Engineer: The target is a DUF4303 domain-containing protein from Eubacteriales, possibly just one domain of it: MEQFFLDLQPAIEKAVRHTMEKIRLEIGKEHIYSAALVTDSDCITLFLAVNTEEALARRDETDRTPERLAELRKYWSEELVSHVADGSFSLNRYIPDEWGYSDGTNSELNQVSRQLYDQEATLSDTDDDAYDEVHEQFQEQFLETVALVFETLQAEGVFAPETLCFISMSDDDRTPDIEDDSARRLNTPEQYEQFQTWASFFNG

The starting nanobody, numbered sequentially along its chain, is: QVQLQESGGGLVQAGGSLRLSCAASGSISSRYSMTWYRQAPGKQREWVATMNSIGAGAYASSVEGRFTLSRDNAKNTVYLQMNSLKPEDTAVYYCNLSIGSKKYWGQGTQVTVSS

Modelled complex:
Amino acid sequence: MEQFFLDLQPAIEKAVRHTMEKIRLEIGKEHIYSAALVTDSDCITLFLAVNTEEALARRDETDRTPERLAELRKYWSEELVSHVADGSFSLNRYIPDEWGYSDGTNSELNQVSRQLYDQEATLSDTDDDAYDEVHEQFQEQFLETVALVFETLQAEGVFAPETLCFISMSDDDRTPDIEDDSARRLNTPEQYEQFQTWASFFNG
Amino acid sequence: QVQLQESGGGLVQAGGSLRLSCAASGSISSRYSMTWYRQAPGKQREWVATMNSIGAGAYASSVEGRFTLSRDNAKNTVYLQMNSLKPEDTAVYYCNLSIGSKKYWGQGTQVTVSS
Repeated sequence: MEQFFLDLQPAIEKAVRHTMEKIRLEIGKEHIYSAALVTDSDCITLFLAVNTEEALARRDETDRTPERLAELRKYWSEELVSHVADGSFSLNRYIPDEWGYSDGTNSELNQVSRQLYDQEATLSDTDDDAYDEVHEQFQEQFLETVALVFETLQAEGVFAPETLCFISMSDDDRTPDIEDDSARRLNTPEQYEQFQTWASFFNG
Repeated sequence: QVQLQESGGGLVQAGGSLRLSCAASGSISSRYSMTWYRQAPGKQREWVATMNSIGAGAYASSVEGRFTLSRDNAKNTVYLQMNSLKPEDTAVYYCNLSIGSKKYWGQGTQVTVSS
């Protein structure tokens, strides 16, 4: 297991580096403010999401239309939606699944996802009593590996110092903690404070 | 509680196409991922593809280039477009949604590809 992640780390770094090159061409002159590496609850996929201030502003404009505000009220409190409506809250600022740019279907990160699935599938041969522990160890080592990838790529300048980097997980009770822990680890205290301020709108 | 409903299976000639749907209902956010698995008689269940919440997909090598995921968040539905079908694709196809440690499975839809 440990050797698997040691070998996987440079593969993720290569895939993210190349994917960022492609995304920067799409972005053109827009200003990147955040990037996330996104996994699922079983840690068998990995995707890159990137957003720009310009893409966020376009989405915020759309979210303030009467039609979108009505849709938002189906999912969010009236208090939160009122802040979206008056422009004091940018709902999608740190929600990677709502961002303007990502790796596409059949990306180089798809190869990483296949390796994750193949390795996680070997855990199904583990006796049922030990499976939960081994699976938790797999997820912990994966999330650590992804954090190390971010740190390596930040040091190389693949992500600019002003880009807020974090790790996200699709639809999991652990997602707020994973996002908060990585936002704290990977960014300056000032950037982390900005992330926490945004997150506080959801916690009430 | 989350409930999943697959549809779109059937009988098709080799080289043909089918589109599977997996619709989720119940108390879920729009930030879910869905995974397609398949199981042929006498074989272990096999991962086919995953569509994450950001709309990106990952595919098993056996289906890459032939199968395509898409997503309609307004309907909480993920689609699997299956092109260039082969007899080896014959299986019951299941969708799975993972939320935390909880996994939800659909009942499955049969895909049969005749030569």

Analyst: All structures and binding changes here are computed predictions, with nothing measured at the bench.

Engineer: What does Y32->F do in the binder's CDR1?

Analyst: It is predicted to be harmless, without improving anything. Either ring rests against target D171, suggesting the hydroxyl is dispensable. The starting design remains the incumbent.

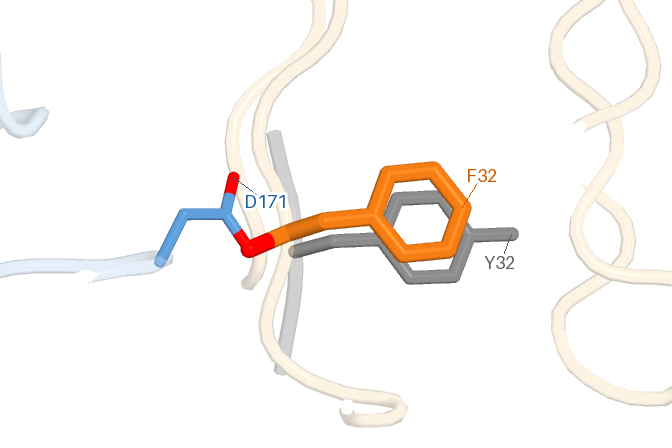
Y32->F beside target D171, with the old side chain gray, the new one orange and target residues blue. Each close-up shows one of several predicted models, with close polar atoms joined by dashes; some don't hold up in repeat predictions, and the text doesn't count them.

Engineer: And I54->A in CDR2?

Analyst: Computed binding goes down sharply. Isoleucine lies against target F47, P96 and D97, whereas the alanine mutant cannot be placed reliably. A methyl group probably leaves too much of this largely nonpolar patch uncovered.

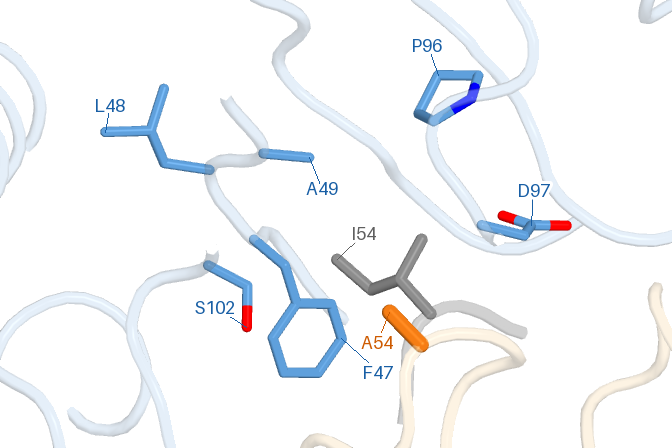
I54->A with target F47, P96 and D97.

Engineer: How does S30->R in CDR1 fare?

Analyst: It is expected to enhance affinity and becomes the incumbent. Serine only grazes target D97 and E98, while arginine reaches a salt bridge with target E71. That may outweigh the repulsion from target R59 and R68 nearby.

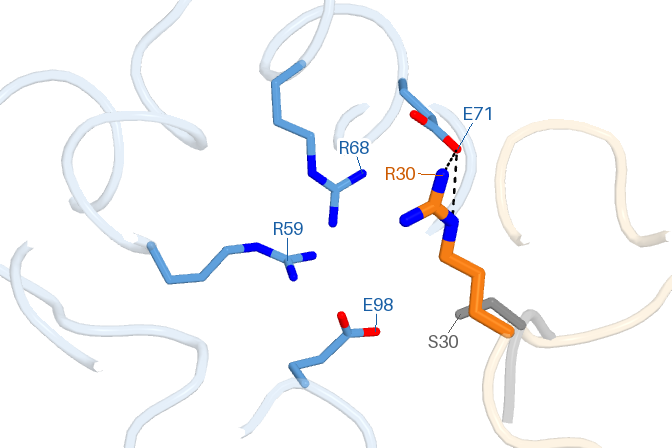
S30->R among target R59, R68, E71 and E98.

Engineer: With R30 in place, what about T50->I in CDR2?

Analyst: Predicted binding is much weaker. Threonine sits against target T45, and isoleucine touches D40 and I44 as well. More contact need not help: the added hydrocarbon may crowd the site or shield the D40 carboxylate from water.

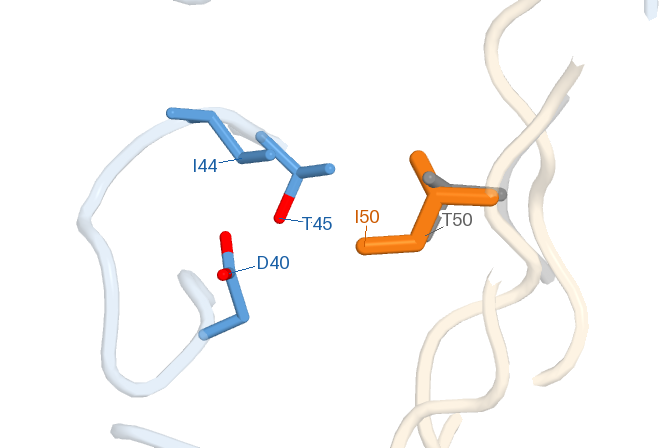
T50->I with target D40, I44 and T45.

Engineer: And a charge there, T50->K?

Analyst: That is predicted to be very harmful too. No dependable binding arrangement emerges to replace threonine's contact with target T45. Both substitutes are larger, so limited room is a plausible explanation, and T50 stays.

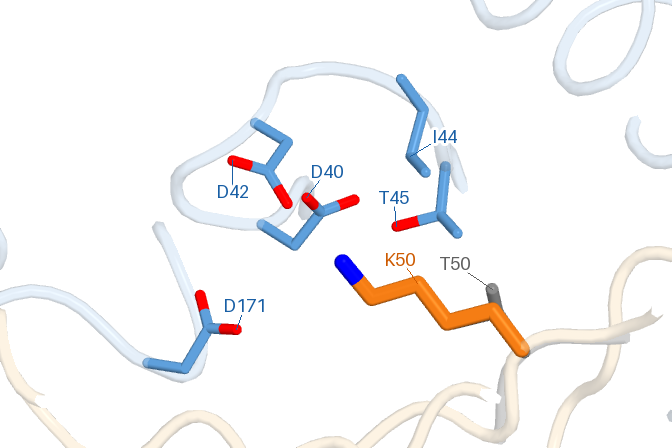
T50->K near target D40, D42, I44 and T45.

Engineer: What happens with S29->P in CDR1?

Analyst: Computed binding goes down. Serine hydrogen-bonds to target D171, which proline cannot do. CDR3 contacts also shift: binder G100 gains a backbone bond to D171 but loses one to D172, and binder I99 comes away from D171. The serine may help organize this acidic region.

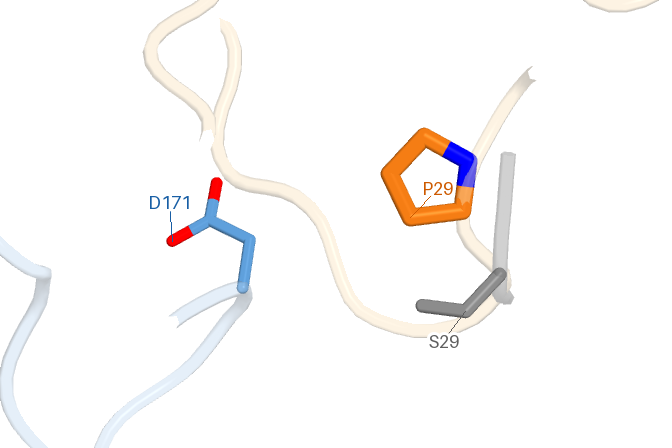
S29->P beside target D171.

Engineer: How about G57->Y in CDR2?

Analyst: This mutant is expected to be a far weaker binder. Glycine just brushes target F47 and N110, and with tyrosine the complex becomes uncertain. The loop may need glycine's small size or backbone freedom.

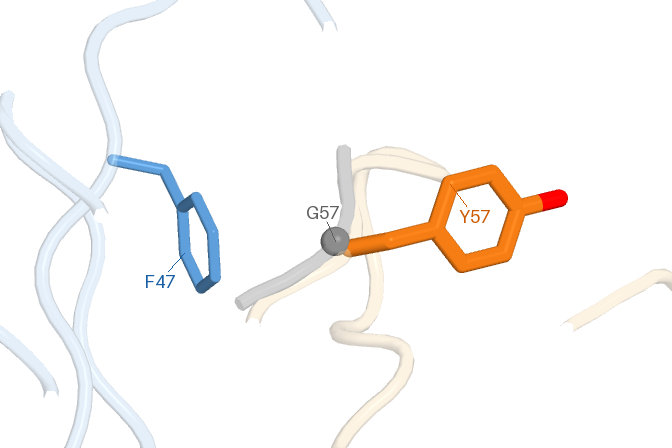
G57->Y near target F47.

Engineer: And a smaller ring, G57->H?

Analyst: Again predicted binding is much weaker, with no trustworthy placement on the target. A smaller, more polar ring apparently suits the spot beside target F47 no better. The incumbent keeps glycine.

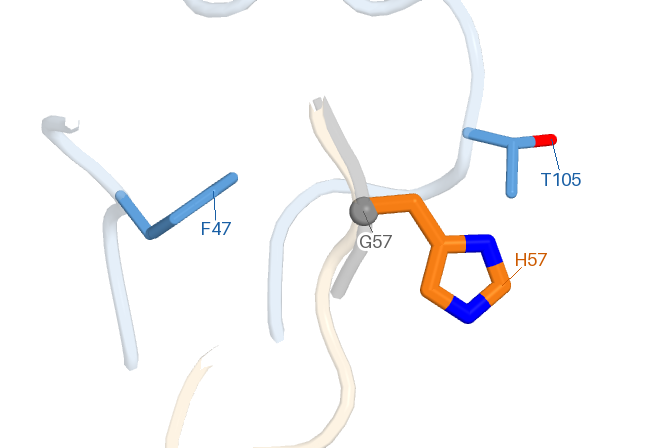
G57->H near target F47 and T105.

Engineer: What about its neighbor, A58->S?

Analyst: The mutation is expected to reduce affinity. Alanine's methyl meets the ring of target F47, whereas serine only skims target S113. Binder R31 gains contact with target S170, but binder S33 loses its hydrogen bond there, and binder A56 and I54 part from target F47 and P96, respectively. A hydroxyl seems to unsettle this nonpolar cluster.

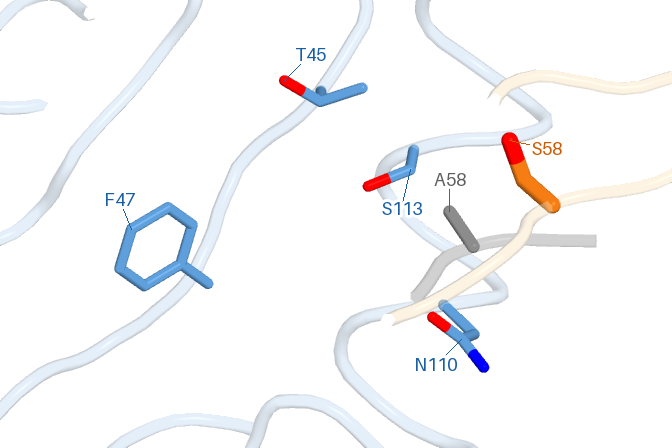
A58->S with target T45, F47, N110 and S113.

Engineer: Back in CDR1, what does R31->Q do?

Analyst: Computed binding drops steeply. Arginine forms salt bridges with target D97 and E179, a hydrogen bond to S168 and a backbone bond to D171. Neutral glutamine cannot form salt bridges, a likely reason why this mutant has no convincing bound position.

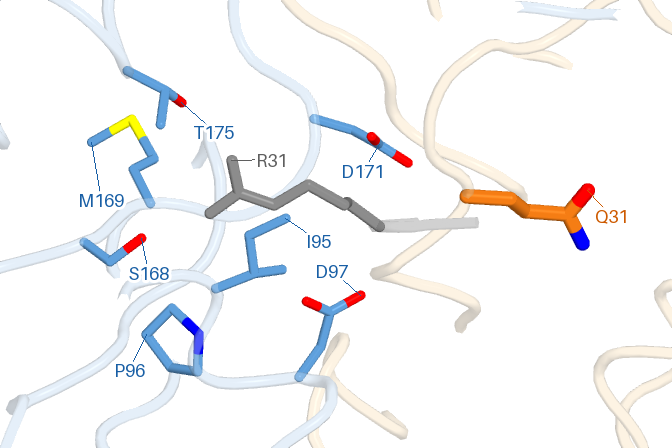
R31->Q with target D97, S168 and D171.

Engineer: And S53->N in CDR2?

Analyst: Predicted binding is stronger, so the incumbent now carries S30->R + S53->N. Serine simply rests on target D97, while asparagine also hydrogen-bonds to it and reaches target S170. The longer polar side chain seems to compensate for losses elsewhere: binder R31, S33 and I54 let go of target S168, S170 and F47, respectively.

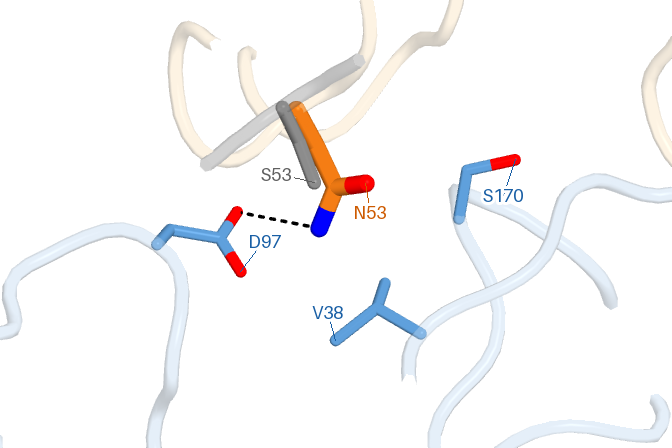
S53->N with target V38, D97 and S170.

Engineer: What does Y32->F do on this background?

Analyst: Computed binding is essentially unchanged. Both rings now make only glancing contact with target S170 and D171, so the hydroxyl again seems unimportant. Tyrosine stays.

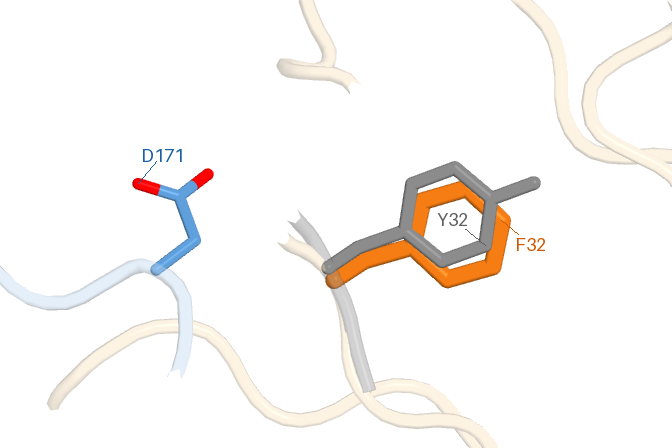
Y32->F next to target D171.

Engineer: How does I54->V in CDR2 compare?

Analyst: It is predicted to be very harmful. Valine keeps the incumbent's contacts with target V38, P96 and D97 and adds A49, while binder R31 regains its bond to target S168. Those contacts don't explain the drop, though the alanine and valine results together suggest the site needs isoleucine's full volume.

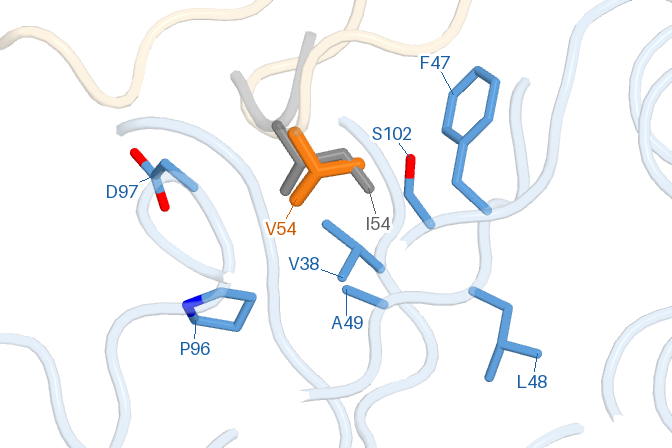
I54->V with target V38, A49, P96 and D97.

Engineer: What about S33->T in CDR1?

Analyst: Expect a much weaker binder, by the prediction. Serine is only lightly in touch with target D40 and S170, whereas threonine presses on D40 and hydrogen-bonds to S170. That looks favorable, so the cause is unclear. As with T50->I, extra hydrocarbon beside D40 may be costly.

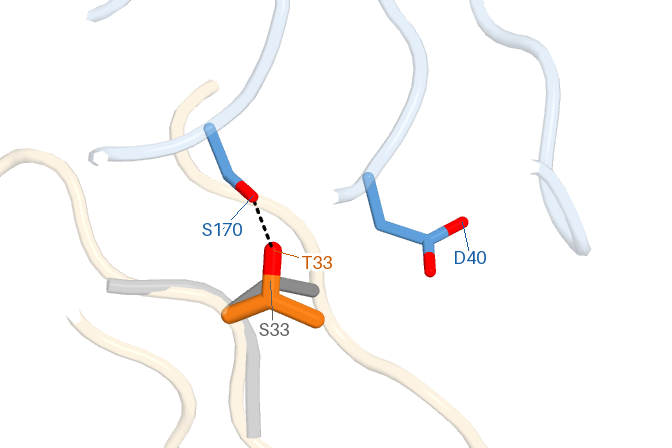
S33->T with target D40 and S170.

Engineer: And R31->K, which keeps the charge?

Analyst: Predicted binding is far weaker. Lysine still lies against target D97 and keeps the backbone bond to D171, but the salt bridges to D97 and E179 both disappear. Binder S33 recovers its bond to target S170. Given the glutamine result too, the site appears to need arginine's reach and broad guanidinium group.

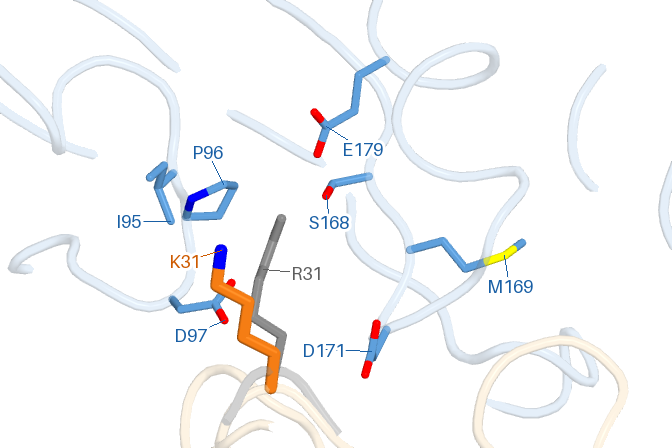
R31->K with target D97, D171 and E179.

Engineer: What does N52->A do in CDR2?

Analyst: Computed binding goes up, and this mutant becomes the incumbent. Alanine still contacts target F47, and binder I54 returns to that ring, although binder Y59 leaves target T105. Removing a polar amide probably lets the nonpolar side chains settle around F47.

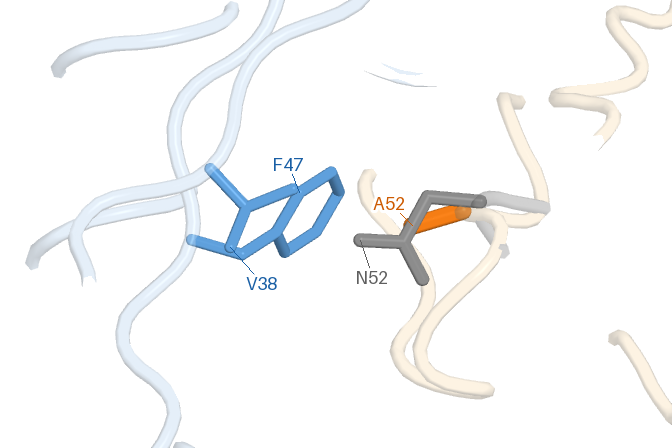
N52->A with target V38 and F47.

Engineer: With A52 present, how does G57->I fare?

Analyst: It is expected to reduce affinity, so glycine stays. In place of glycine's faint contacts with target F47 and N110, isoleucine makes a backbone bond to target G104. The binder's framework gains hydrogen bonds to target Y117 and D125, but binder R31 loses its hold on target D171 and E179. The binder seems to shift, consistent with all three substitutes fitting poorly here.

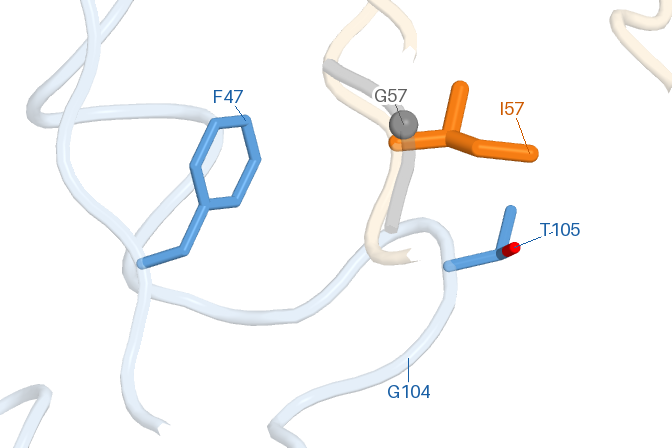
G57->I with target F47, G104 and T105.

Engineer: Which design is best overall?

Analyst: The one with S30->R + S53->N + N52->A, which has a confidently modelled interface and much stronger predicted binding than the start: QVQLQESGGGLVQAGGSLRLSCAASGSISRRYSMTWYRQAPGKQREWVATMANIGAGAYASSVEGRFTLSRDNAKNTVYLQMNSLKPEDTAVYYCNLSIGSKKYWGQGTQVTVSS

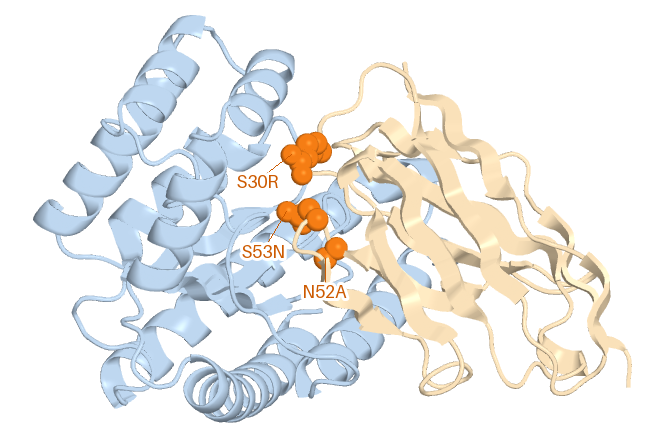
The final complex, with the target pale blue, the binder pale orange and the changed side chains as orange spheres.

Engineer: So what does this target want from a binder?

Analyst: The predictions favor nonpolar contact around target F47 alongside precise polar pairing with its acidic residues. In CDR2, that means a full-sized isoleucine at 54, alanines at 52 and 58, glycine at 57 and a compact threonine at 50.

On the polar side, they favor binder R31 bridging target D97 and E179, N53 bonding to target D97, and S29 bonding to target D171. Arginine is preferred to serine at 30, though its salt bridge to target E71 is absent from the final model, leaving the reason uncertain. Position 32 accepts tyrosine or phenylalanine.

Other contacts go untested by mutation: binder S98 and K103 pair with target D42, G100 bonds to target S41 and D172, and W47, Y59 and E64 engage the target helix around R114.

The predictions argue against shrinking I54, replacing R31 even with lysine, putting proline at 29 or a hydroxyl at 58, and adding bulk at 33, 50 or 57, even when it brings new contacts.